# Designing a nanobody against ribosomal protein uS8

The target is bacterial small ribosomal subunit protein uS8: MTDPIADFLTRIRNATTAQHRWVEIPASKLKARIALILKTKGYIKDFILVEDGKQGMLRLYLKYLSDGRLEFSQPHRGY

The starting nanobody, numbered sequentially rather than by an antibody scheme, is: QVQLQESGGGLVQAGGSLRLSCAASERLSSFSVMGWFRQAPGREREFLAQILIKFGVPYYAESVKDRTTISRDNAKNTVYLEMNNLNADDTGIYFCAAKKGGFLSGPEYYAYWGQGTQVTVSS

Modelled complex:
Amino acid sequence: MTDPIADFLTRIRNATTAQHRWVEIPASKLKARIALILKTKGYIKDFILVEDGKQGMLRLYLKYLSDGRLEFSQPHRGY
Amino acid sequence: QVQLQESGGGLVQAGGSLRLSCAASERLSSFSVMGWFRQAPGREREFLAQILIKFGVPYYAESVKDRTTISRDNAKNTVYLEMNNLNADDTGIYFCAAKKGGFLSGPEYYAYWGQGTQVTVSS
Repeated sequence: MTDPIADFLTRIRNATTAQHRWVEIPASKLKARIALILKTKGYIKDFILVEDGKQGMLRLYLKYLSDGRLEFSQPHRGY
Repeated sequence: QVQLQESGGGLVQAGGSLRLSCAASERLSSFSVMGWFRQAPGREREFLAQILIKFGVPYYAESVKDRTTISRDNAKNTVYLEMNNLNADDTGIYFCAAKKGGFLSGPEYYAYWGQGTQVTVSS
């Protein structure tokens, strides 16, 4: 697995373990495609692009079951 | 202030294709997502496709993904919808929409709307 994909998934896993509401990563086309797959499969609630004057940041809103695991159901609302 | 103008509608024969354009009154980069919807009389607006403007990443409704393409041209401030193999069920008013929020696809998440263009599919 390439470093960019592994780093991306590791950041999501660490944020999920820490029960954070969202995680931010530097944006790229590849990461945006992965974020879309995660949203479509129900692993995250949604994502947005946060402009920072550079490549931008992807902010992924994490989704949890009542027991703290990732939820596979549809996201609630957009942000 | 934001204005979206659809064009390219009209009468199309069954089995044919359509190509719609949506010209924006400002740079496409001012939006995060642009999309296309359609509406037949007495029905709710149906999501067709959307595109994340910055990276050109598309997302399609399952019902039309095999014959539909969304694209954008930043230089022309324009987003396009191409749909092939049309049938009578594709008749309706097609709307361009835009938002500055996240990637949820329901019409309630879109802030800016065009007036729509009529597409009629005949045999």

All structures and changes in binding here are computed, not measured.

Step 1. The F55Y variant's predicted grip on the target is about the same as before. In the binder's CDR2, F55 lies against target A27, S28, K29 and A32. Tyrosine trades A27 for L49 and adds a hydrogen bond to the backbone of S28. The site seems to accept either ring, and the starting design remains the incumbent.

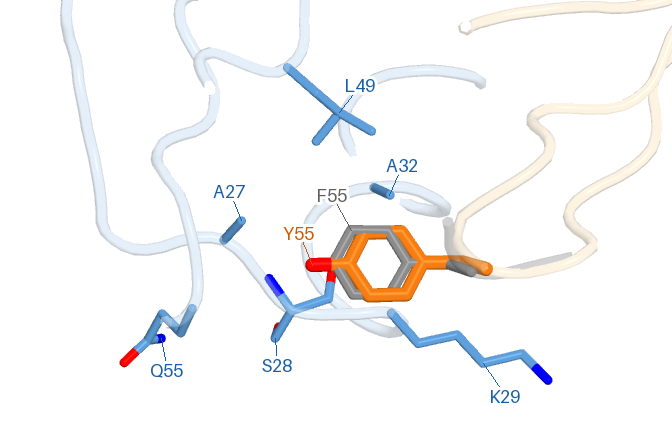
F55Y near target S28, K29, A32 and L49, with the old side chain gray, the new one orange and target residues blue. Each close-up shows one of several predicted models, with close polar atoms joined by dashes; some don't hold up in repeat predictions, and the text doesn't count them.

Step 2. With F55I, the binder is expected to bind far less tightly. No reliable pose emerges, so there are no new contacts to examine. A short, branched side chain probably cannot cover target A27 through A32 as the flat ring does. F55 stays.

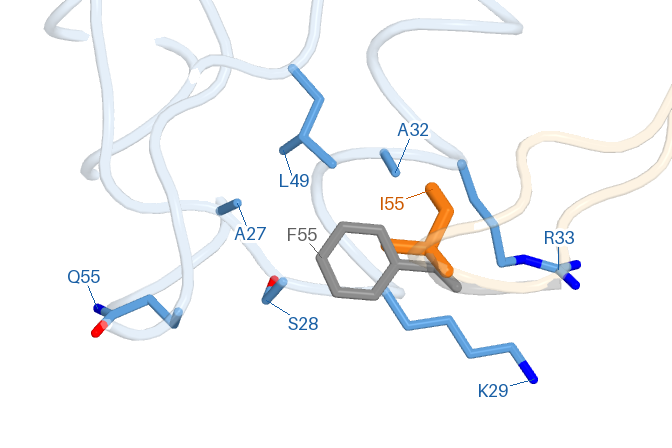
F55I laid onto the earlier pose, near target A27, S28, K29 and A32.

Step 3. If the binder acquires F55Y and V57I together, the complex is predicted to be more stable. Y55 again reaches target L49, as does binder L52. Also in CDR2, I57 keeps valine's contact with target R33 and adds A32. Since F55Y alone is neutral, isoleucine's extra carbon plausibly helps by filling space against this helix, though it may need the tyrosine beside it. The double variant becomes the incumbent.

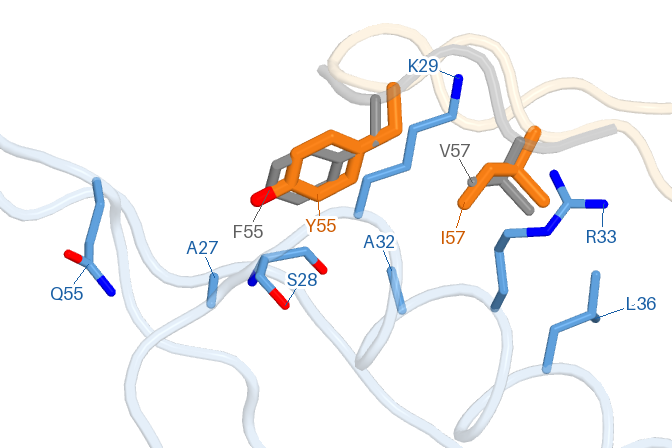
F55Y and V57I near target S28, K29, A32 and R33.

Step 4. Grafting G102M onto the incumbent loosens its modelled grip. In CDR3, G102 only grazes the target strand at D46, F47 and I48. Methionine rests on I48, but neighboring binder F103 loses its contact with target L36 and its backbone hydrogen bonds to D46 and F47. The new contact apparently fails to repay the disturbance, and G102 is kept.

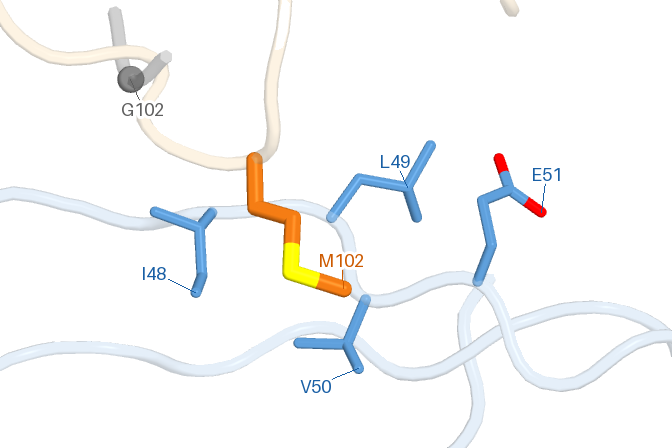
G102M near target I48 and L49, with the old binder laid onto the new pose.

Step 5. Predicted affinity after G102F is reduced. The ring meets target I48, as does binder F103, and binder Y59 reaches target T40. However, F103 leaves target L36, and binder F103 and L104 both lose backbone hydrogen bonds to target D46. Added packing again comes at the expense of existing bonds, and the incumbent stands.

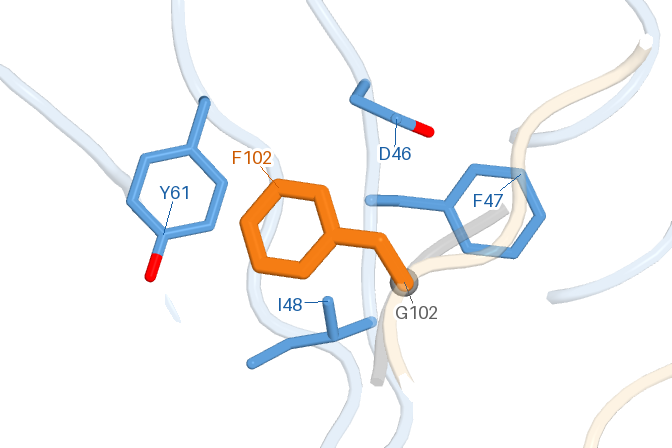
G102F near target D46, F47 and I48.

Step 6. Carrying G102K, the binder is predicted to attach less firmly. Lysine also lies on target I48 and forms no salt bridge with nearby D46. Despite some new packing elsewhere, binder F103 loses target L36 and its bond to D46, and binder L52 loses target L49. Glycine stays.

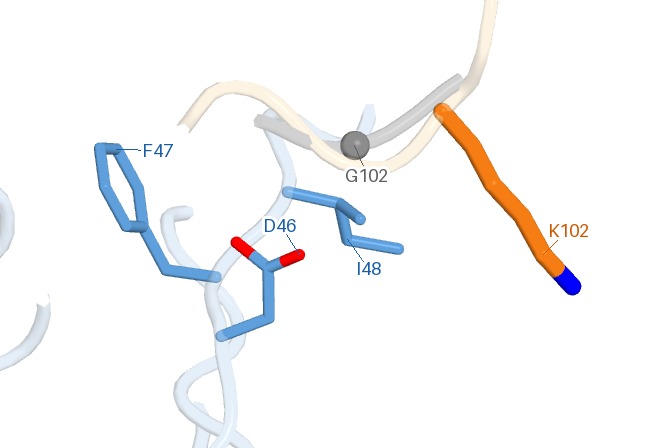
G102K near target D46, F47 and I48.

Step 7. The Y55L variant's computed grip is far looser than the incumbent's. Tyrosine covers target S28, K29, A32 and L49, whereas leucine yields no dependable pose. Taken with isoleucine, this suggests that hydrophobicity alone is insufficient and that the ring's shape matters. Y55 is retained.

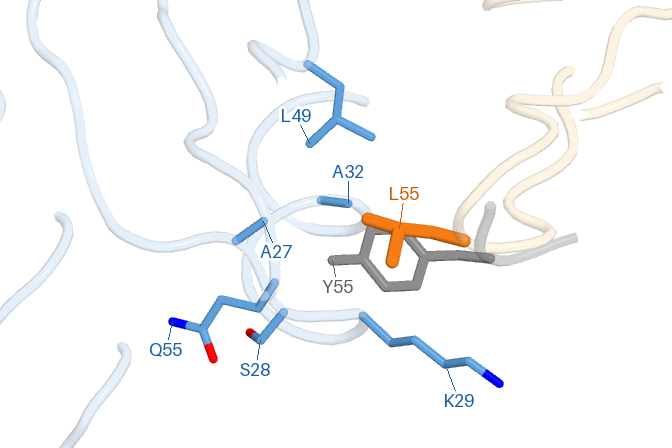
Y55L near target S28, K29, A32 and L49.

Step 8. With G102E, the binder is expected to bind less tightly. Glutamate touches target I48 but brings a negative charge close to target D46. Repulsion may contribute, yet neutral and positive side chains also fare poorly here. The likelier common cause is that the loop needs glycine's small size or backbone freedom, so G102 remains.

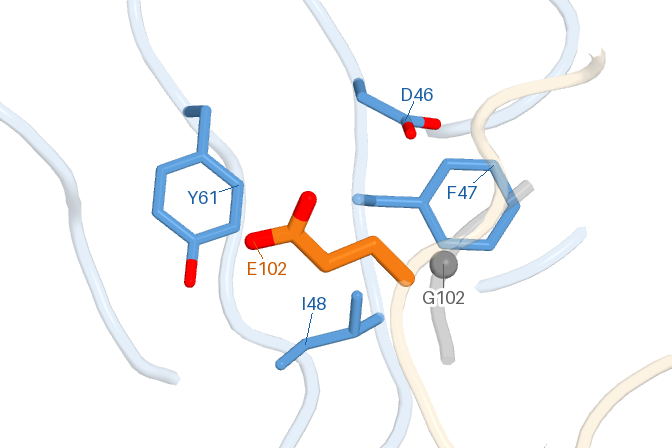
G102E near target D46, F47 and I48.

Step 9. Should the binder acquire G101A and F103Y, both in CDR3, the modelled complex is less stable. A101 gives up glycine's faint contact with target I48. Y103 retains target L36 and F47, including the backbone pairing with F47, but loses K39 and the hydrogen bond to D46. Either substitution could be responsible, and neither is kept.

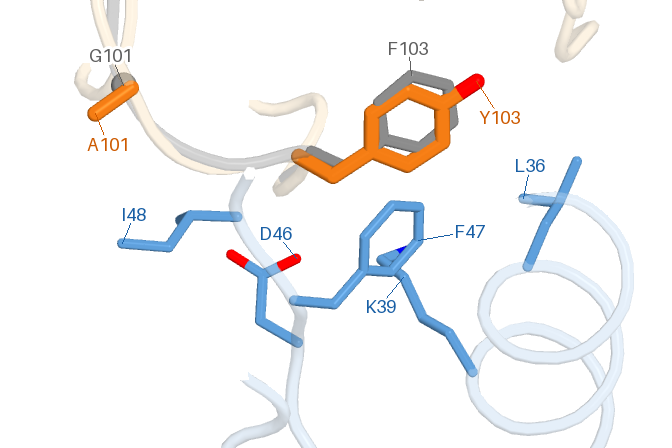
G101A and F103Y near target L36, K39, D46, F47 and I48.

Step 10. Grafting Y55E onto the incumbent greatly loosens its predicted grip. Although target K29 might seem a partner for glutamate, no trustworthy pose results. Like isoleucine and leucine, glutamate lacks the broad aromatic face that this patch appears to require. Y55 stays.

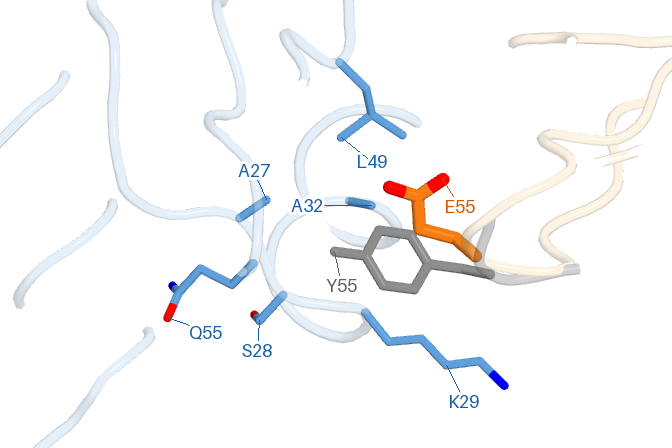
Y55E laid onto the earlier pose, near target S28, K29, A32 and L49.

Step 11. Computed affinity after F103R is reduced. Phenylalanine sits against target L36, K39 and F47 while its backbone bonds to D46 and F47. With arginine these contacts vanish, the pose shifts, and the new positive charge ends up near target R59. Binder L104 also loses target D46. A charged group seems ill suited to the largely nonpolar site that F103 fills, and the substitution is dropped.

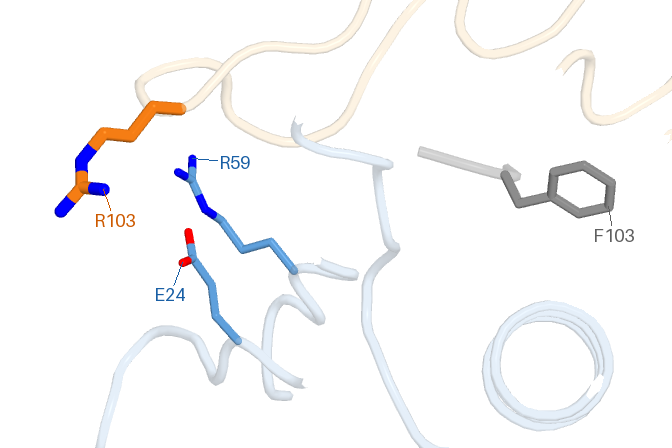
F103R near target E24 and R59, with the old binder laid onto the new pose.

Step 12. Carrying L52Y and L104Y, the binder is expected to attach far less firmly. In the incumbent, L52 of CDR2 touches target L49, and L104 of CDR3 packs against and hydrogen-bonds to target D46. The double variant has no credible pose. Either larger ring might crowd the target strand, but their effects cannot be separated. Both leucines remain.

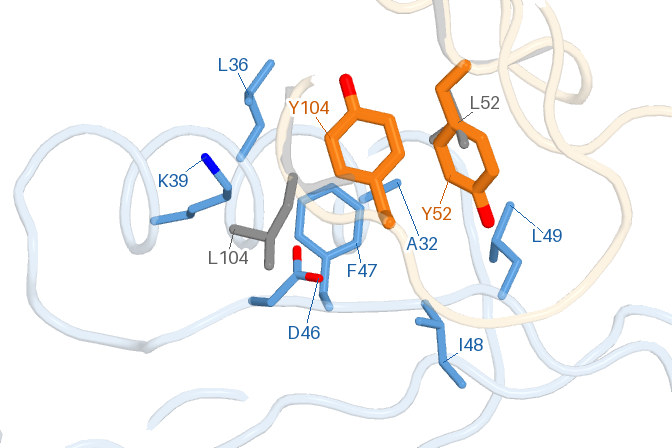
L52Y and L104Y laid onto the earlier pose, near target K39, D46, F47 and L49.

Step 13. The F103V variant's predicted grip is looser than before. Valine preserves the backbone pairing with target F47 and touches F47 and I48, but loses L36, K39 and the bond to D46. It is probably too short to span the gap from strand to helix. The incumbent is unchanged.

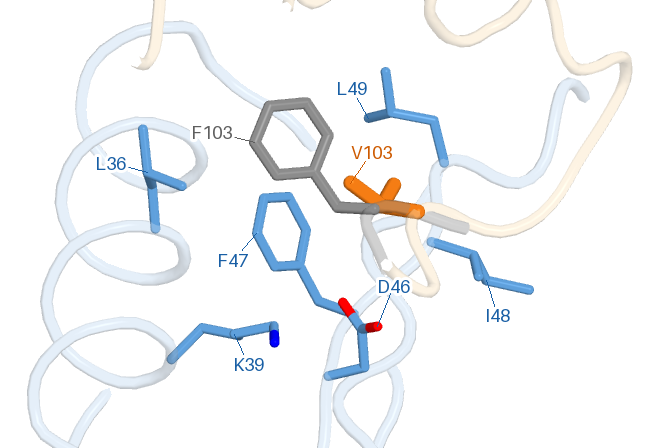
F103V near target L36, K39, F47 and I48.

Step 14. With F103M, the binder is expected to bind more tightly. Methionine keeps target K39, F47 and the backbone hydrogen bond to D46, while giving up L36 and the backbone pairing with F47. The contacts alone do not explain the gain. Perhaps a long, flexible, nonpolar chain settles between helix and strand more easily than a rigid ring. This variant becomes the incumbent.

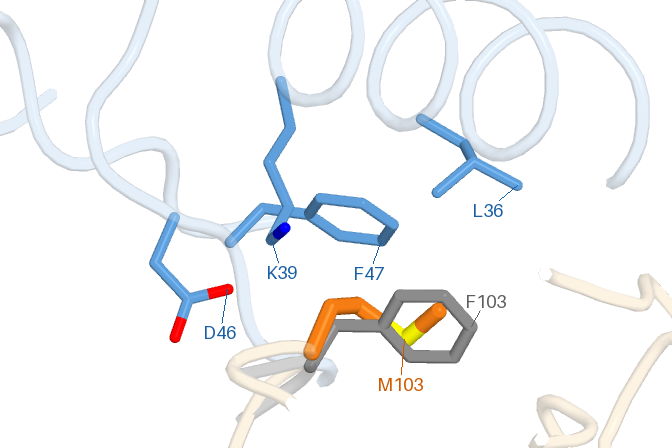
F103M near target L36, K39, D46 and F47.

Step 15. If the binder takes on M103Y and L104M, the complex is predicted to be far less stable. Y103 keeps target F47 and the bond to D46 but exchanges K39 for L36. M104 touches D46 as leucine does, and binder L52 loses target F47. These modest changes hardly account for so large a drop. Both variants with Y103 fare poorly, but each carries a second substitution, so the blame is uncertain. The incumbent holds.

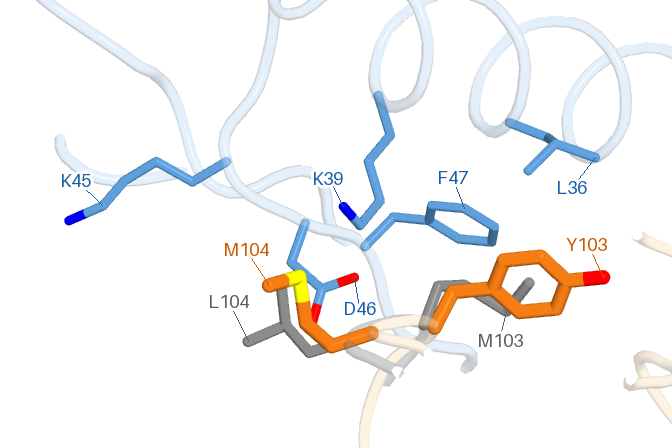
M103Y and L104M near target L36, K39, D46 and F47.

Step 16. Grafting L104D onto the incumbent improves its modelled grip. Leucine merely rests against target D46, whereas aspartate forms a salt bridge with target K39. The new carboxylate also lies near the negative D46, but the attraction apparently outweighs that repulsion. The incumbent now carries D104.

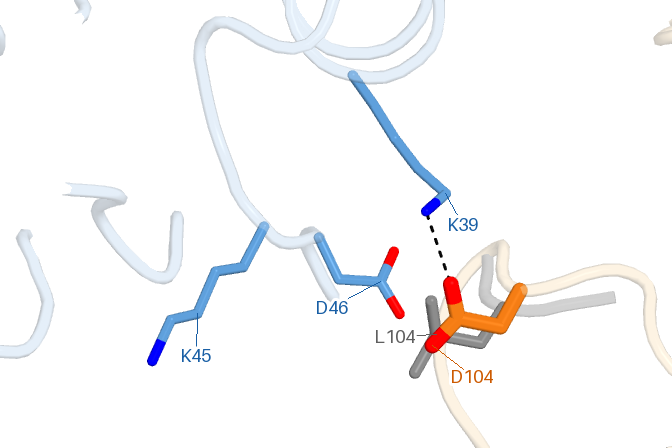
L104D near target K39, K45 and D46.

Step 17. Predicted affinity after L52T and G101L is greatly reduced. Binder L52 lies against target F47 and L49, while the smaller, polar threonine makes no lasting contact. L101 presses on target I48, which glycine only brushes, and binder Y55 and I57 both lose interactions with target K29. Lost nonpolar packing, added bulk in CDR3, or both could be the cause. Neither substitution is kept.

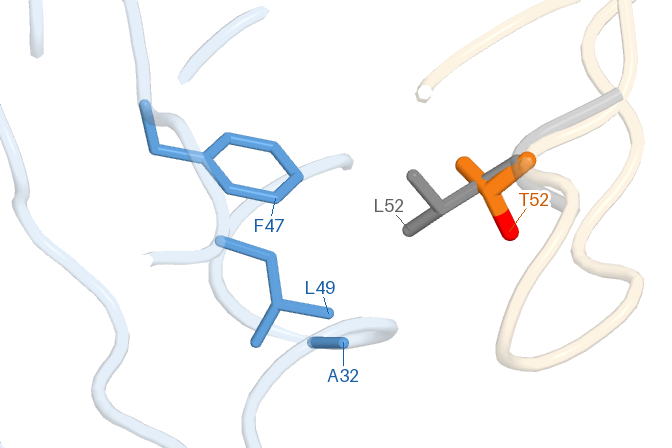
L52T near target A32, F47 and L49.

Step 18. Carrying S30R, the binder is predicted to attach about as firmly as before. Neither serine nor arginine at this CDR1 position makes steady contact with the target, so the added charge presumably has nothing to act on. S30 stays.

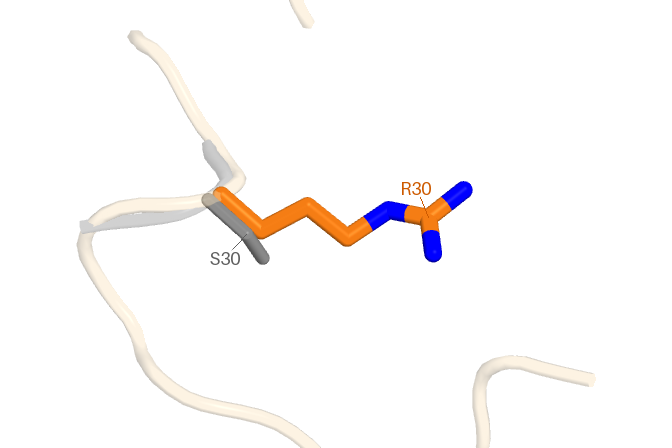
S30R, with no target residue close enough to draw.

Step 19. The Y109D variant's computed grip is about equal to the incumbent's. Position 109 belongs to CDR3, but neither residue engages the target, which probably explains why so large a chemical change matters so little. Y109 stays.

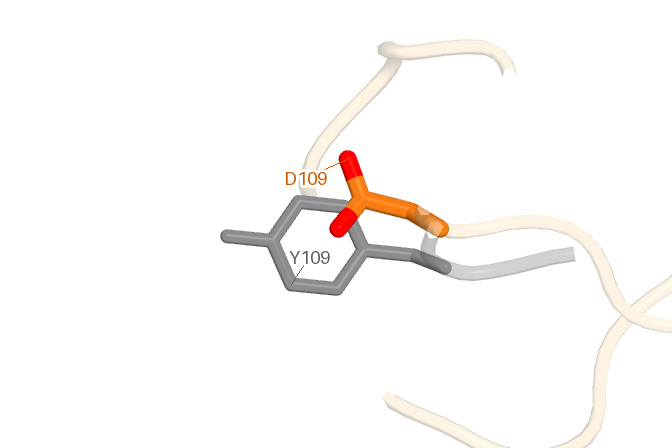
Y109D, with no target residue close enough to draw.

The best design overall is the incumbent from step 16, carrying F55Y, V57I, F103M and L104D. It has a confidently modelled interface and is predicted to bind far better than the starting nanobody.

Its sequence is: QVQLQESGGGLVQAGGSLRLSCAASERLSSFSVMGWFRQAPGREREFLAQILIKYGIPYYAESVKDRTTISRDNAKNTVYLEMNNLNADDTGIYFCAAKKGGMDSGPEYYAYWGQGTQVTVSS

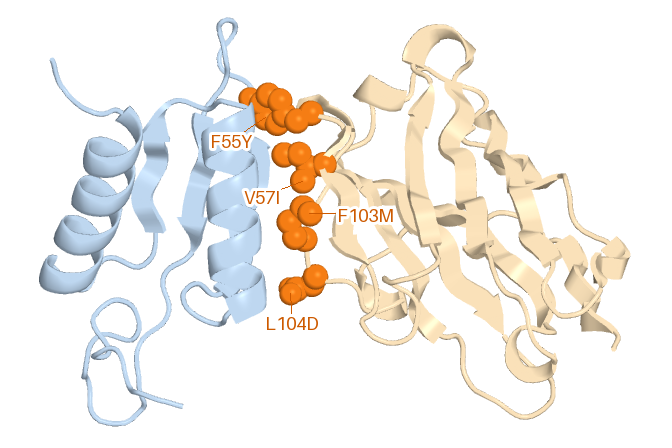
The final complex, with the target pale blue, the binder pale orange and side chains that differ from the start as orange spheres.

The predictions favor a binder that uses CDR2 and CDR3 to hold the target's helical face from K29 to T40 and its strand from D46 to L49. In CDR2, they favor an aromatic ring at 55, over target S28, K29 and A32, with isoleucine at 57 against A32 and R33. The best design also retains binder L52 on target F47 and L49, binder Y59 on target T40, and binder K54, which forms a salt bridge with target E51 and bonds to the backbone of Q55. Those three are never varied alone, so their ideal side chains remain open.

In CDR3, the predictions favor glycine at 102, a long nonpolar side chain at 103, and a negative charge at 104. Methionine does best at 103, touching target L36, K39 and F47 in the final model, and aspartate at 104 pairs with target K39. The substitutions tried at binder 30 and 109, away from the interface, offer nothing. What the models suggest avoiding is a nonaromatic residue at 55, a short or positively charged one at 103, and added bulk at 102, where gaining contact with target I48 consistently comes with weaker predicted binding.